The target was the periplasmic divalent cation tolerance protein CutA from Parvibaculaceae: MSDPDAIVFIYLTAPSQAEAERLAGAVIEAGQAACVNMLPGMKSMYMWQGALQSESEVAMLFKTTRQKCKAAMETIVRMHPYDTPAVTAFAACDVDPRFAAWVNAETQDKN

The starting binder was a 113-residue nanobody, numbered here sequentially along its chain: DVQLVESGGGLVQPGGSLRLSCAASESIFGKRLMAWYRQGPGEQRELVAVIFLSGYLIYADSVKGRFTISRDNAKNMVYLLMSNLRPEDTAVYYCNRDRTDPWGQGTQVTVSS

Computed backbone of the complex, before any changes:
């Protein structure tokens, strides 16, 4: 049984800094993640329709909780400019307790 | 029932200004970020500017310092003030919230001498 307060990372890429910031702001304002790292200057390479592609993108790493992970991923996929965005989540094996407390506080539901 | 109506486009000379408007239903406007996009001939639709519910603003690098997005919550309106227009800004401009609604007809902006 998974701990709902456990820290989860969500990794994805966005096609530009402006799109990355749009996704980041939407997720964070909704309380679905505490923060995000956005790393520009990366290239994505992949095969598409038989041809090797190389695109500049922005890597994004959200920090959230297991409880909020599904909602955050749904928001990201809904708003992403790609039809099939590369969005994956993975659990932290360990975390500083003060950071975990802050992430949990920032992702609490507000009624 | 949900509608997004863009207006304010036209023909303008380089260096000129235009103000675009987007009318949105109250159900769209009050709960979400609003954004402007544009699509040039034969191009993909690209993000131009975003205004978040909090008032935080984002601009594409190509328009920073020249375009200003704003909103009027009382009128359910979003605006894009475009200054120092360039031929590269020629496109159909669209507003949308989080890309989940059907796109409107857009408003044509043409920057030509």
């Amino acid at each position: 049984m998974s701990d709902p307060d456990a820290i989860v990372f969500i990794y994805l890429t966005a096609p530009s800094q402006a799109e990355a910031e749009r996704l980041a702001g939407a997720v964070i304002e909704a309380g679905q993640a505490a923060c995000v790292n956005m790393l520009p200057g990366m290239k994505s390479m992949y095969m598409w329709q038989g041809a090797l592609q190389s695109e500049s993108e922005v890597a994004m790493l959200f920090k959230t909780t297991r409880q909020k992970c599904k909602a955050a991923m749904e928001t990201i996929v809904r708003m992403h400019p790609y039809d099939t965005p590369a969005v994956t989540a993975f659990a932290a094996c360990d975390v500083d307790p003060r950071f975990a407390a802050w992430v949990n506080a920032e992702t609490q539901d507000k009624n | 029932d949900v509608q997004l109506v863009e207006s304010g486009g036209g023909l303008v000379q380089p260096g000129g200004s235009l103000r675009l408007s987007c009318a949105a239903s109250e159900s769209i406007f009050g709960k979400r970020l609003m954004a402007w996009y544009r699509q040039g001939p034969g191009e993909q639709r690209e993000l131009v500017a975003v205004i978040f519910l909090s008032g935080y603003l984002i601009y594409a690098d190509s328009v920073k310092g020249r375009f200003t997005i704003s909103r009027d919550n009382a009128k359910n309106m979003v605006y894009l003030l475009m200054s120092n227009l360039r031929p590269e800004d020629t496109a159909v401009y669209y507003c949308n919230r989080d890309r989940t609604d059907p796109w409107g007809q857009g408003t044509q902006v043409t920057v030509s001498s």

The site on CutA comprised the helical residues A18, E19, E21, R22, G25, A26, E29, R78 and M79, with H80 and P81 in a loop. It thus mixed small nonpolar surfaces with charges of both signs. All structures and binding effects described here came from computation rather than measurement. Each round edited the best design so far, called the baseline.

In round 1, the predicted effect of L33Y on binding was detrimental. Binder L33, in CDR1, had only grazed target R22, A26 and M79. The variant could not be placed reliably on CutA, perhaps because tyrosine was too bulky here.

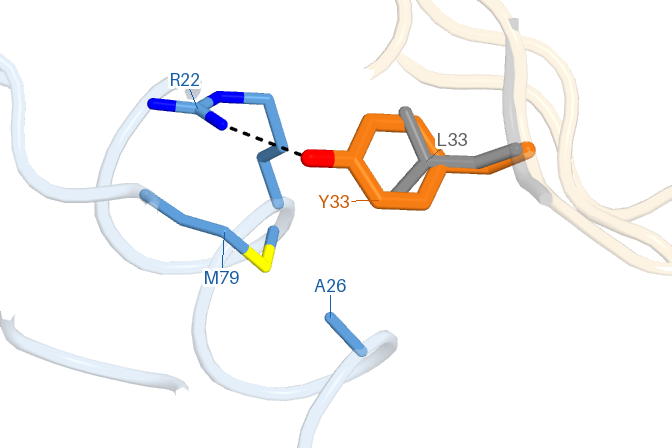
L33Y beside target R22, A26 and M79, with the old side chain in gray, the new one in orange and target residues in blue. In every panel, a dashed line is a polar contact in that particular model; the text follows the consensus of the predictions, so the two can differ.

In round 2, introducing F52N/L53K/Y59I/D98G lowered the predicted affinity. In the binder's CDR2, F52 had rested against target R22, G25 and E29, while L53 and Y59 made only marginal contact. In CDR3, D98 had formed a salt bridge with target R78. No dependable binding mode emerged, and no single edit could be blamed.

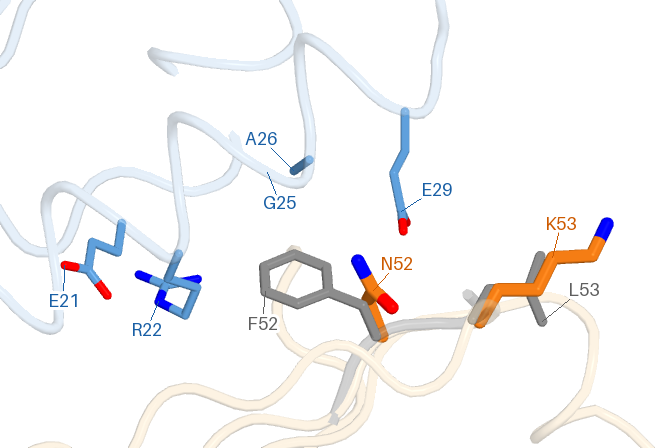
F52N and L53K, overlaid on the baseline pose near target R22, G25 and E29.

In round 3, the I58E variant showed reduced binding in the prediction. Binder I58, in CDR2, had packed against target A18 and E21. The variant's position was uncertain, but glutamate would have replaced a hydrophobic contact with a negative charge next to E21.

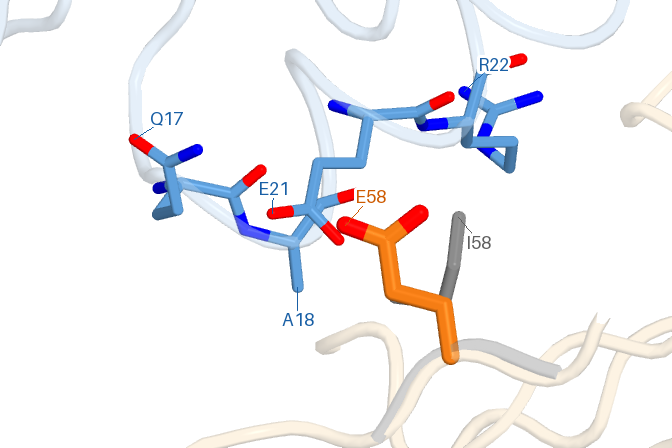
I58E, overlaid on the baseline pose near target A18, E21 and R22.

In round 4, the computed effect of F52Y was unfavorable. The edit added just a hydroxyl to the ring lying against target R22, G25 and E29, yet no convincing complex resulted. Possibly that surface could not accommodate the extra length or polarity.

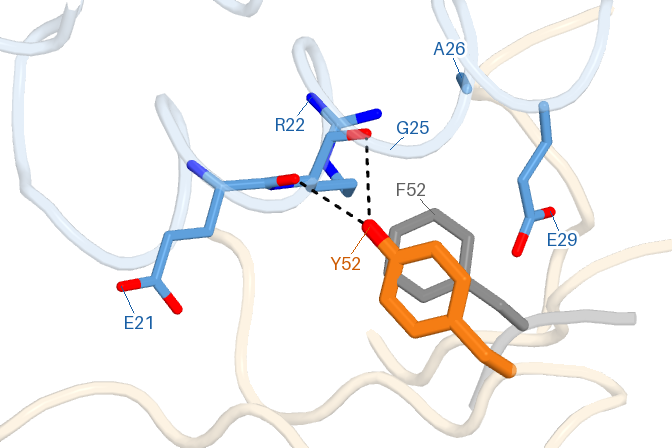
F52Y beside target R22, G25 and E29.

In round 5, introducing I58K lowered the expected affinity. Lysine might in principle have paired with target E21, but the variant found no well-defined placement. With both charges disfavored, the loss of nonpolar packing seemed a better explanation than repulsion alone.

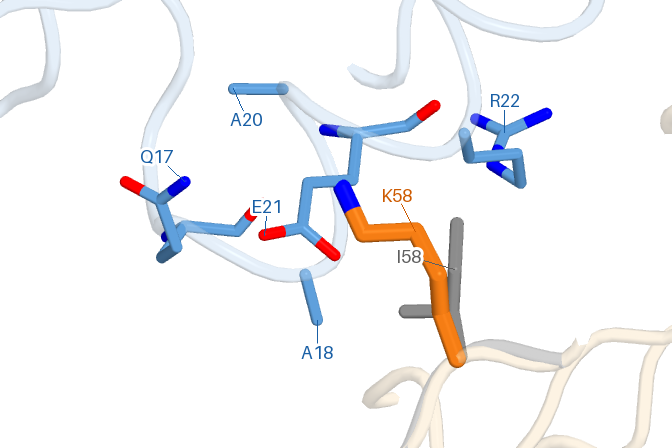
I58K, overlaid on the baseline pose near target A18, E21 and R22.

In round 6, the V50Q variant showed weaker modelled binding. Binder V50, in CDR2, had leaned on target R22, and arginine offers a hydrocarbon stem as well as a charged tip. A longer, polar glutamine may have suited this contact poorly, though there was no trustworthy structure to check.

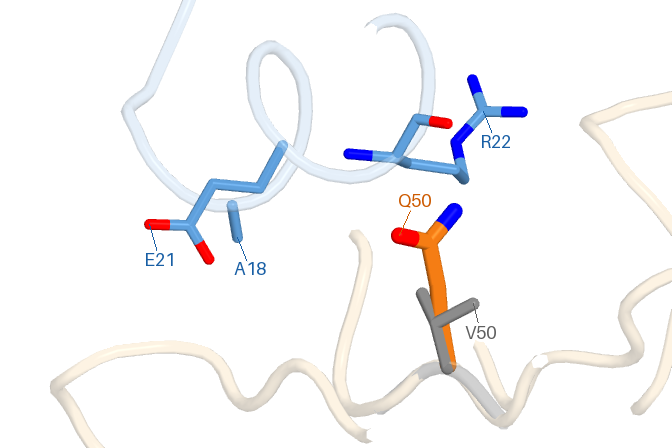
V50Q, overlaid on the baseline pose near target A18, E21 and R22.

In round 7, the effect of I58A on predicted binding was detrimental, and the binding mode was again unresolved. Alanine introduced no charge, suggesting that this position also needed enough bulk to reach target A18 and E21.

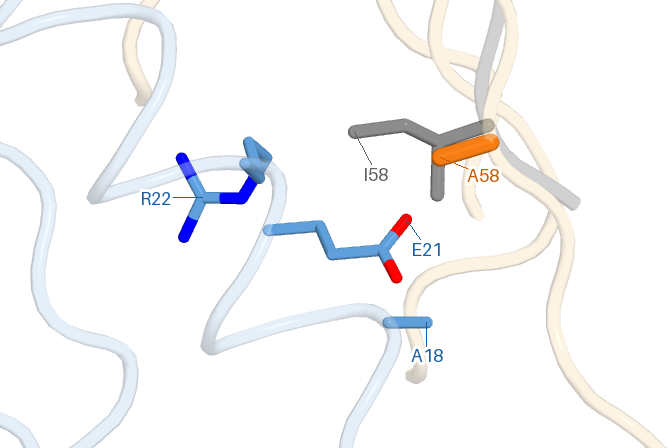
I58A beside target A18, E21 and R22.

In round 8, introducing D98L reduced the computed affinity. Binder D98 had paired with target R78 and packed against M79. Leucine is similar in shape but uncharged, so losing the salt bridge was a likely cause, although the variant's contacts could not be established.

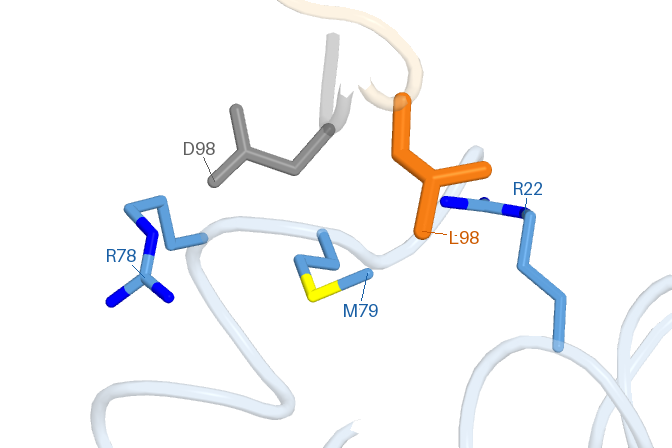
D98L, overlaid on the baseline pose near target R22, R78 and M79.

In round 9, the Y56G variant was predicted to bind less well. Binder Y56, in CDR2, had merely brushed target E21, and the variant had no reliable placement, so the contacts did not explain the loss. The starting design remained the baseline.

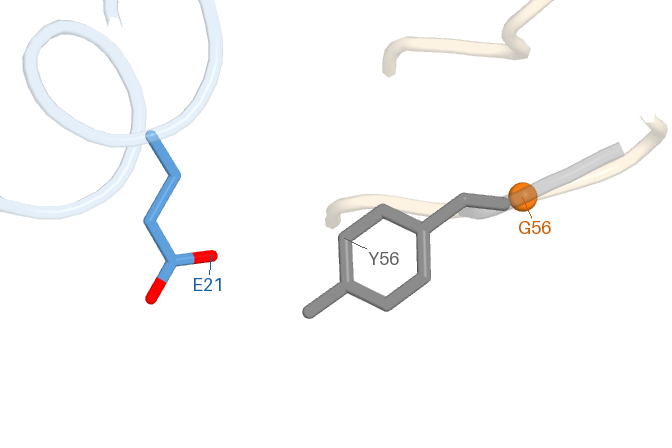
Y56G, overlaid on the baseline pose near target E21.

In round 10, the predicted effect of R32I was favorable. Binder R32, in CDR1, had held a positive charge close to target R78, whereas isoleucine made no persistent contact with CutA. The gain therefore probably came from relieving repulsion. R32I was carried into the baseline.

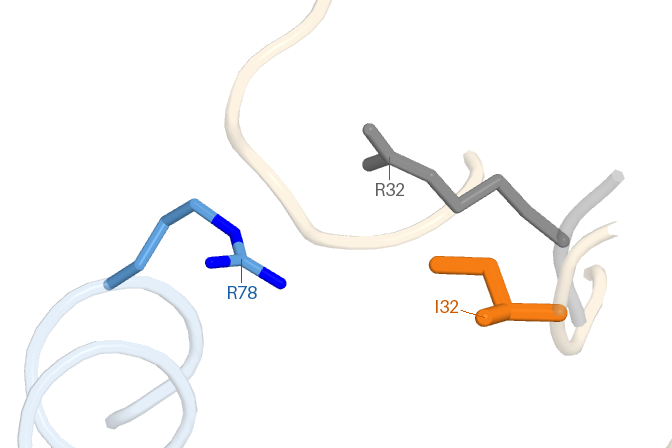
R32I near target R78.

In round 11, introducing S54T/Y59F/D98M/T100M sharply lowered the predicted affinity. In CDR2, binder S54 had hydrogen-bonded to target E29, and Y59 had skimmed target A18. In CDR3, D98 and T100 had both engaged target R78. The variant gave no credible complex. Removing the salt bridge plausibly contributed, as with D98L, but the four effects could not be separated.

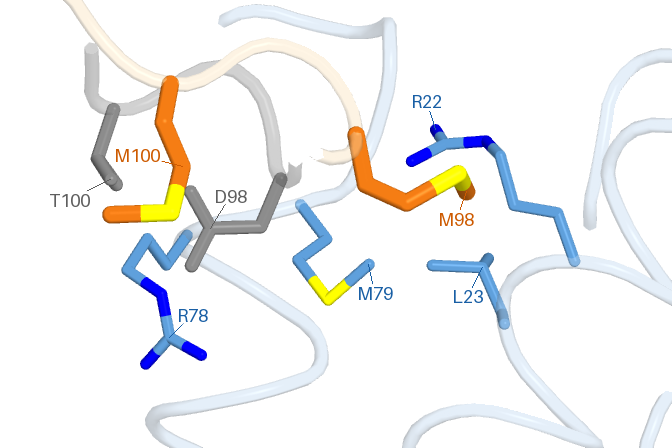
D98M and T100M, overlaid on the baseline pose near target R22, R78 and M79.

In round 12, the L53Y variant showed reduced computed binding. Binder L53 had scarcely reached target E29. The backbone of Y53 hydrogen-bonded to that residue, and binder L33 gained packing against target A26. These additions left the decline unexplained, a reminder that new contacts need not mean a better design.

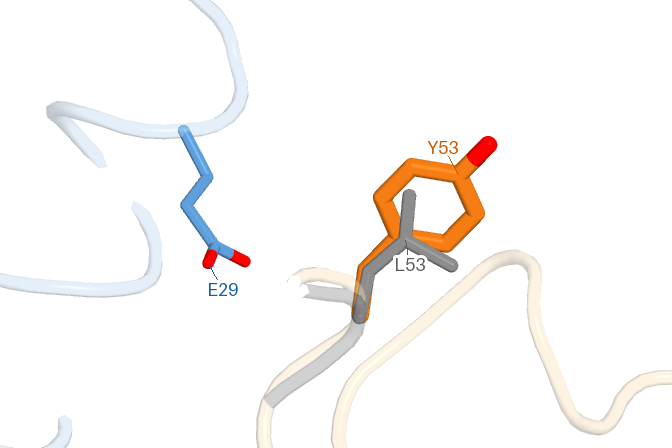
L53Y beside target E29.

In round 13, the effect of G30S/L53K/I58V/R99K on modelled binding was favorable. Binder position 30, in CDR1, had no lasting target contact before or after. The K53 backbone hydrogen-bonded to target E29, and V58 kept the packing against target A18 and E21 while losing a contact with R22. Binder L33 also settled against target A26.

In CDR3, R99 had lain against target P81 and the like-charged R22. K99 instead packed against target R78 and hydrogen-bonded to the backbone of V77, H80 and Y82. Trading a positive neighbor for backbone carbonyls may have helped, but no edit was tested alone. All four entered the baseline.

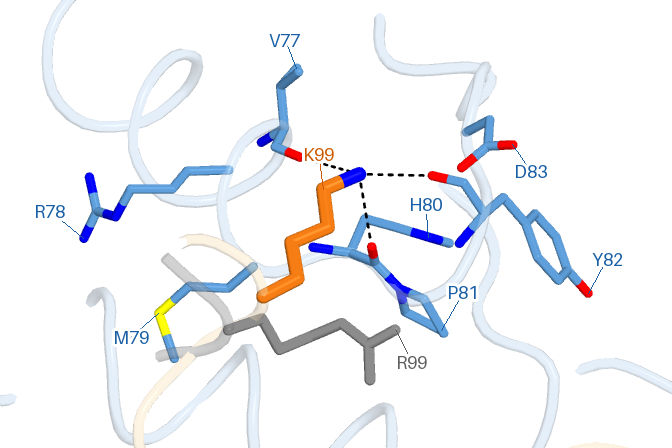
R99K beside target V77, R78, H80, P81 and Y82.

In round 14, introducing F52G greatly lowered the expected affinity. Phenylalanine had covered target R22, G25 and E29, whereas glycine hardly reached E29, and binder L33 lost its contact with target A26. Binder K53 and S54 gained packing against E29, and binder Y56 bonded to the backbone of target R22, but these apparently could not replace the missing side chain.

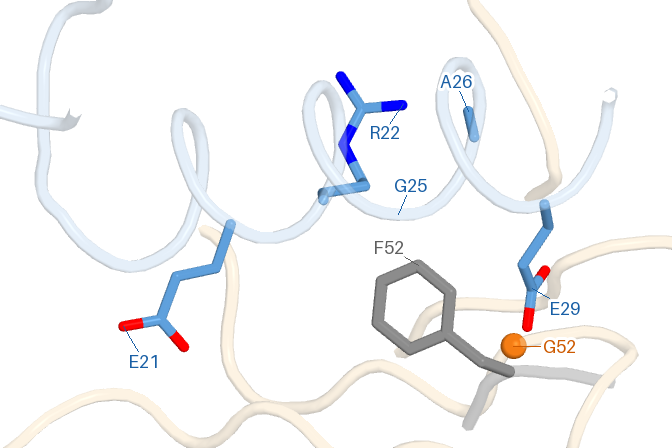
F52G beside target R22, G25 and E29.

In round 15, the F52L variant showed improved predicted binding. Leucine gave up target R22 but stayed against G25 and E29. Binder Y56 gained a hydrogen bond to target E21, while binder K99 lost its contacts with target R78 and Y82. Since G25 has no side chain, it leaves a shallow patch on the helix, which a medium-sized hydrophobic residue may have fitted better than an aromatic ring or glycine. F52L joined the baseline.

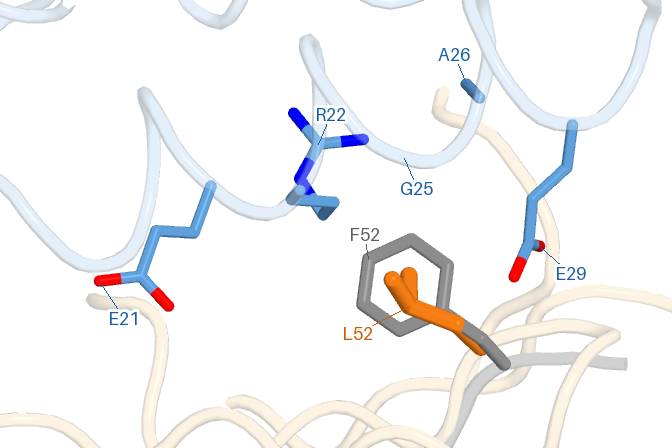
F52L beside target E21, R22, G25 and E29.

In round 16, the computed effect of S54R was detrimental. Binder S54 had hydrogen-bonded to target E29 through both backbone and side chain. Arginine kept the backbone bond and lay against E29 without forming a salt bridge. Losing the hydroxyl's bond probably mattered more than the bond that binder K99 regained with the backbone of target Y82.

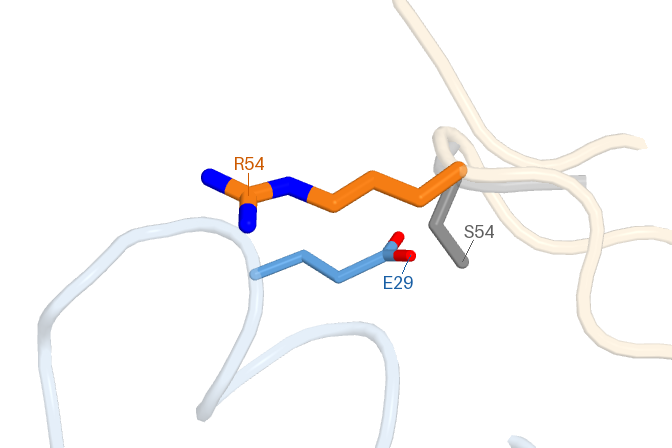
S54R beside target E29.

In round 17, introducing L33Q left the predicted affinity about the same. Leucine's packing against target R22 and M79 gave way to a hydrogen bond with the R22 backbone, apparently an even exchange. The baseline kept L33.

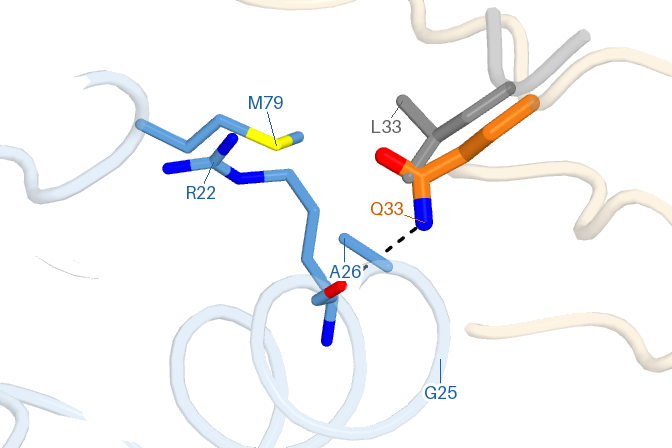
L33Q beside target R22, A26 and M79.

The best design overall came from round 15 and carried G30S/R32I/F52L/L53K/I58V/R99K. Its predicted binding was far better than that of the starting design, and its interface was modelled with moderate confidence.

Its sequence was: DVQLVESGGGLVQPGGSLRLSCAASESIFSKILMAWYRQGPGEQRELVAVILKSGYLVYADSVKGRFTISRDNAKNMVYLLMSNLRPEDTAVYYCNRDKTDPWGQGTQVTVSS

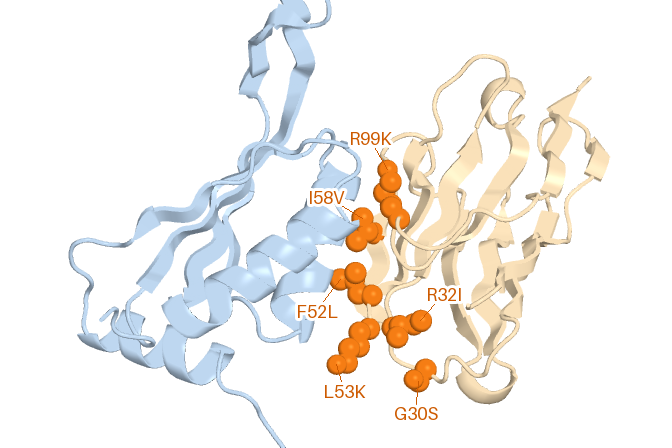
The final complex, with CutA in pale blue, the binder in pale orange and side chains that differ from the start as orange spheres.

Against this target, the predictions favored an aliphatic binder surface along the CutA stretch from A18 to E29. Framework L47 lay against target A18, E19 and R22, although it was never varied. Binder V50 met target R22, L52 covered target G25 and E29, and valine or isoleucine at 58 met target A18 and E21. Binder position 33 accepted leucine or glutamine.

Around that surface, they favored well-placed polar groups: binder S54 and the K53 backbone bonding to target E29, Y56 bonding to target E21, and an acidic D98 pairing with target R78, with binder T100 packed alongside. An uncharged residue was preferred to arginine at 32. S30, K53, V58 and K99 were supported only as a group, and K99 was not among the final design's main contacts.

The changes to avoid, by these predictions, were tyrosine at binder positions 33, 52 or 53, glycine at 52 or 56, glutamine at 50, a charge or alanine at 58, arginine at 54, and loss of the acid at 98.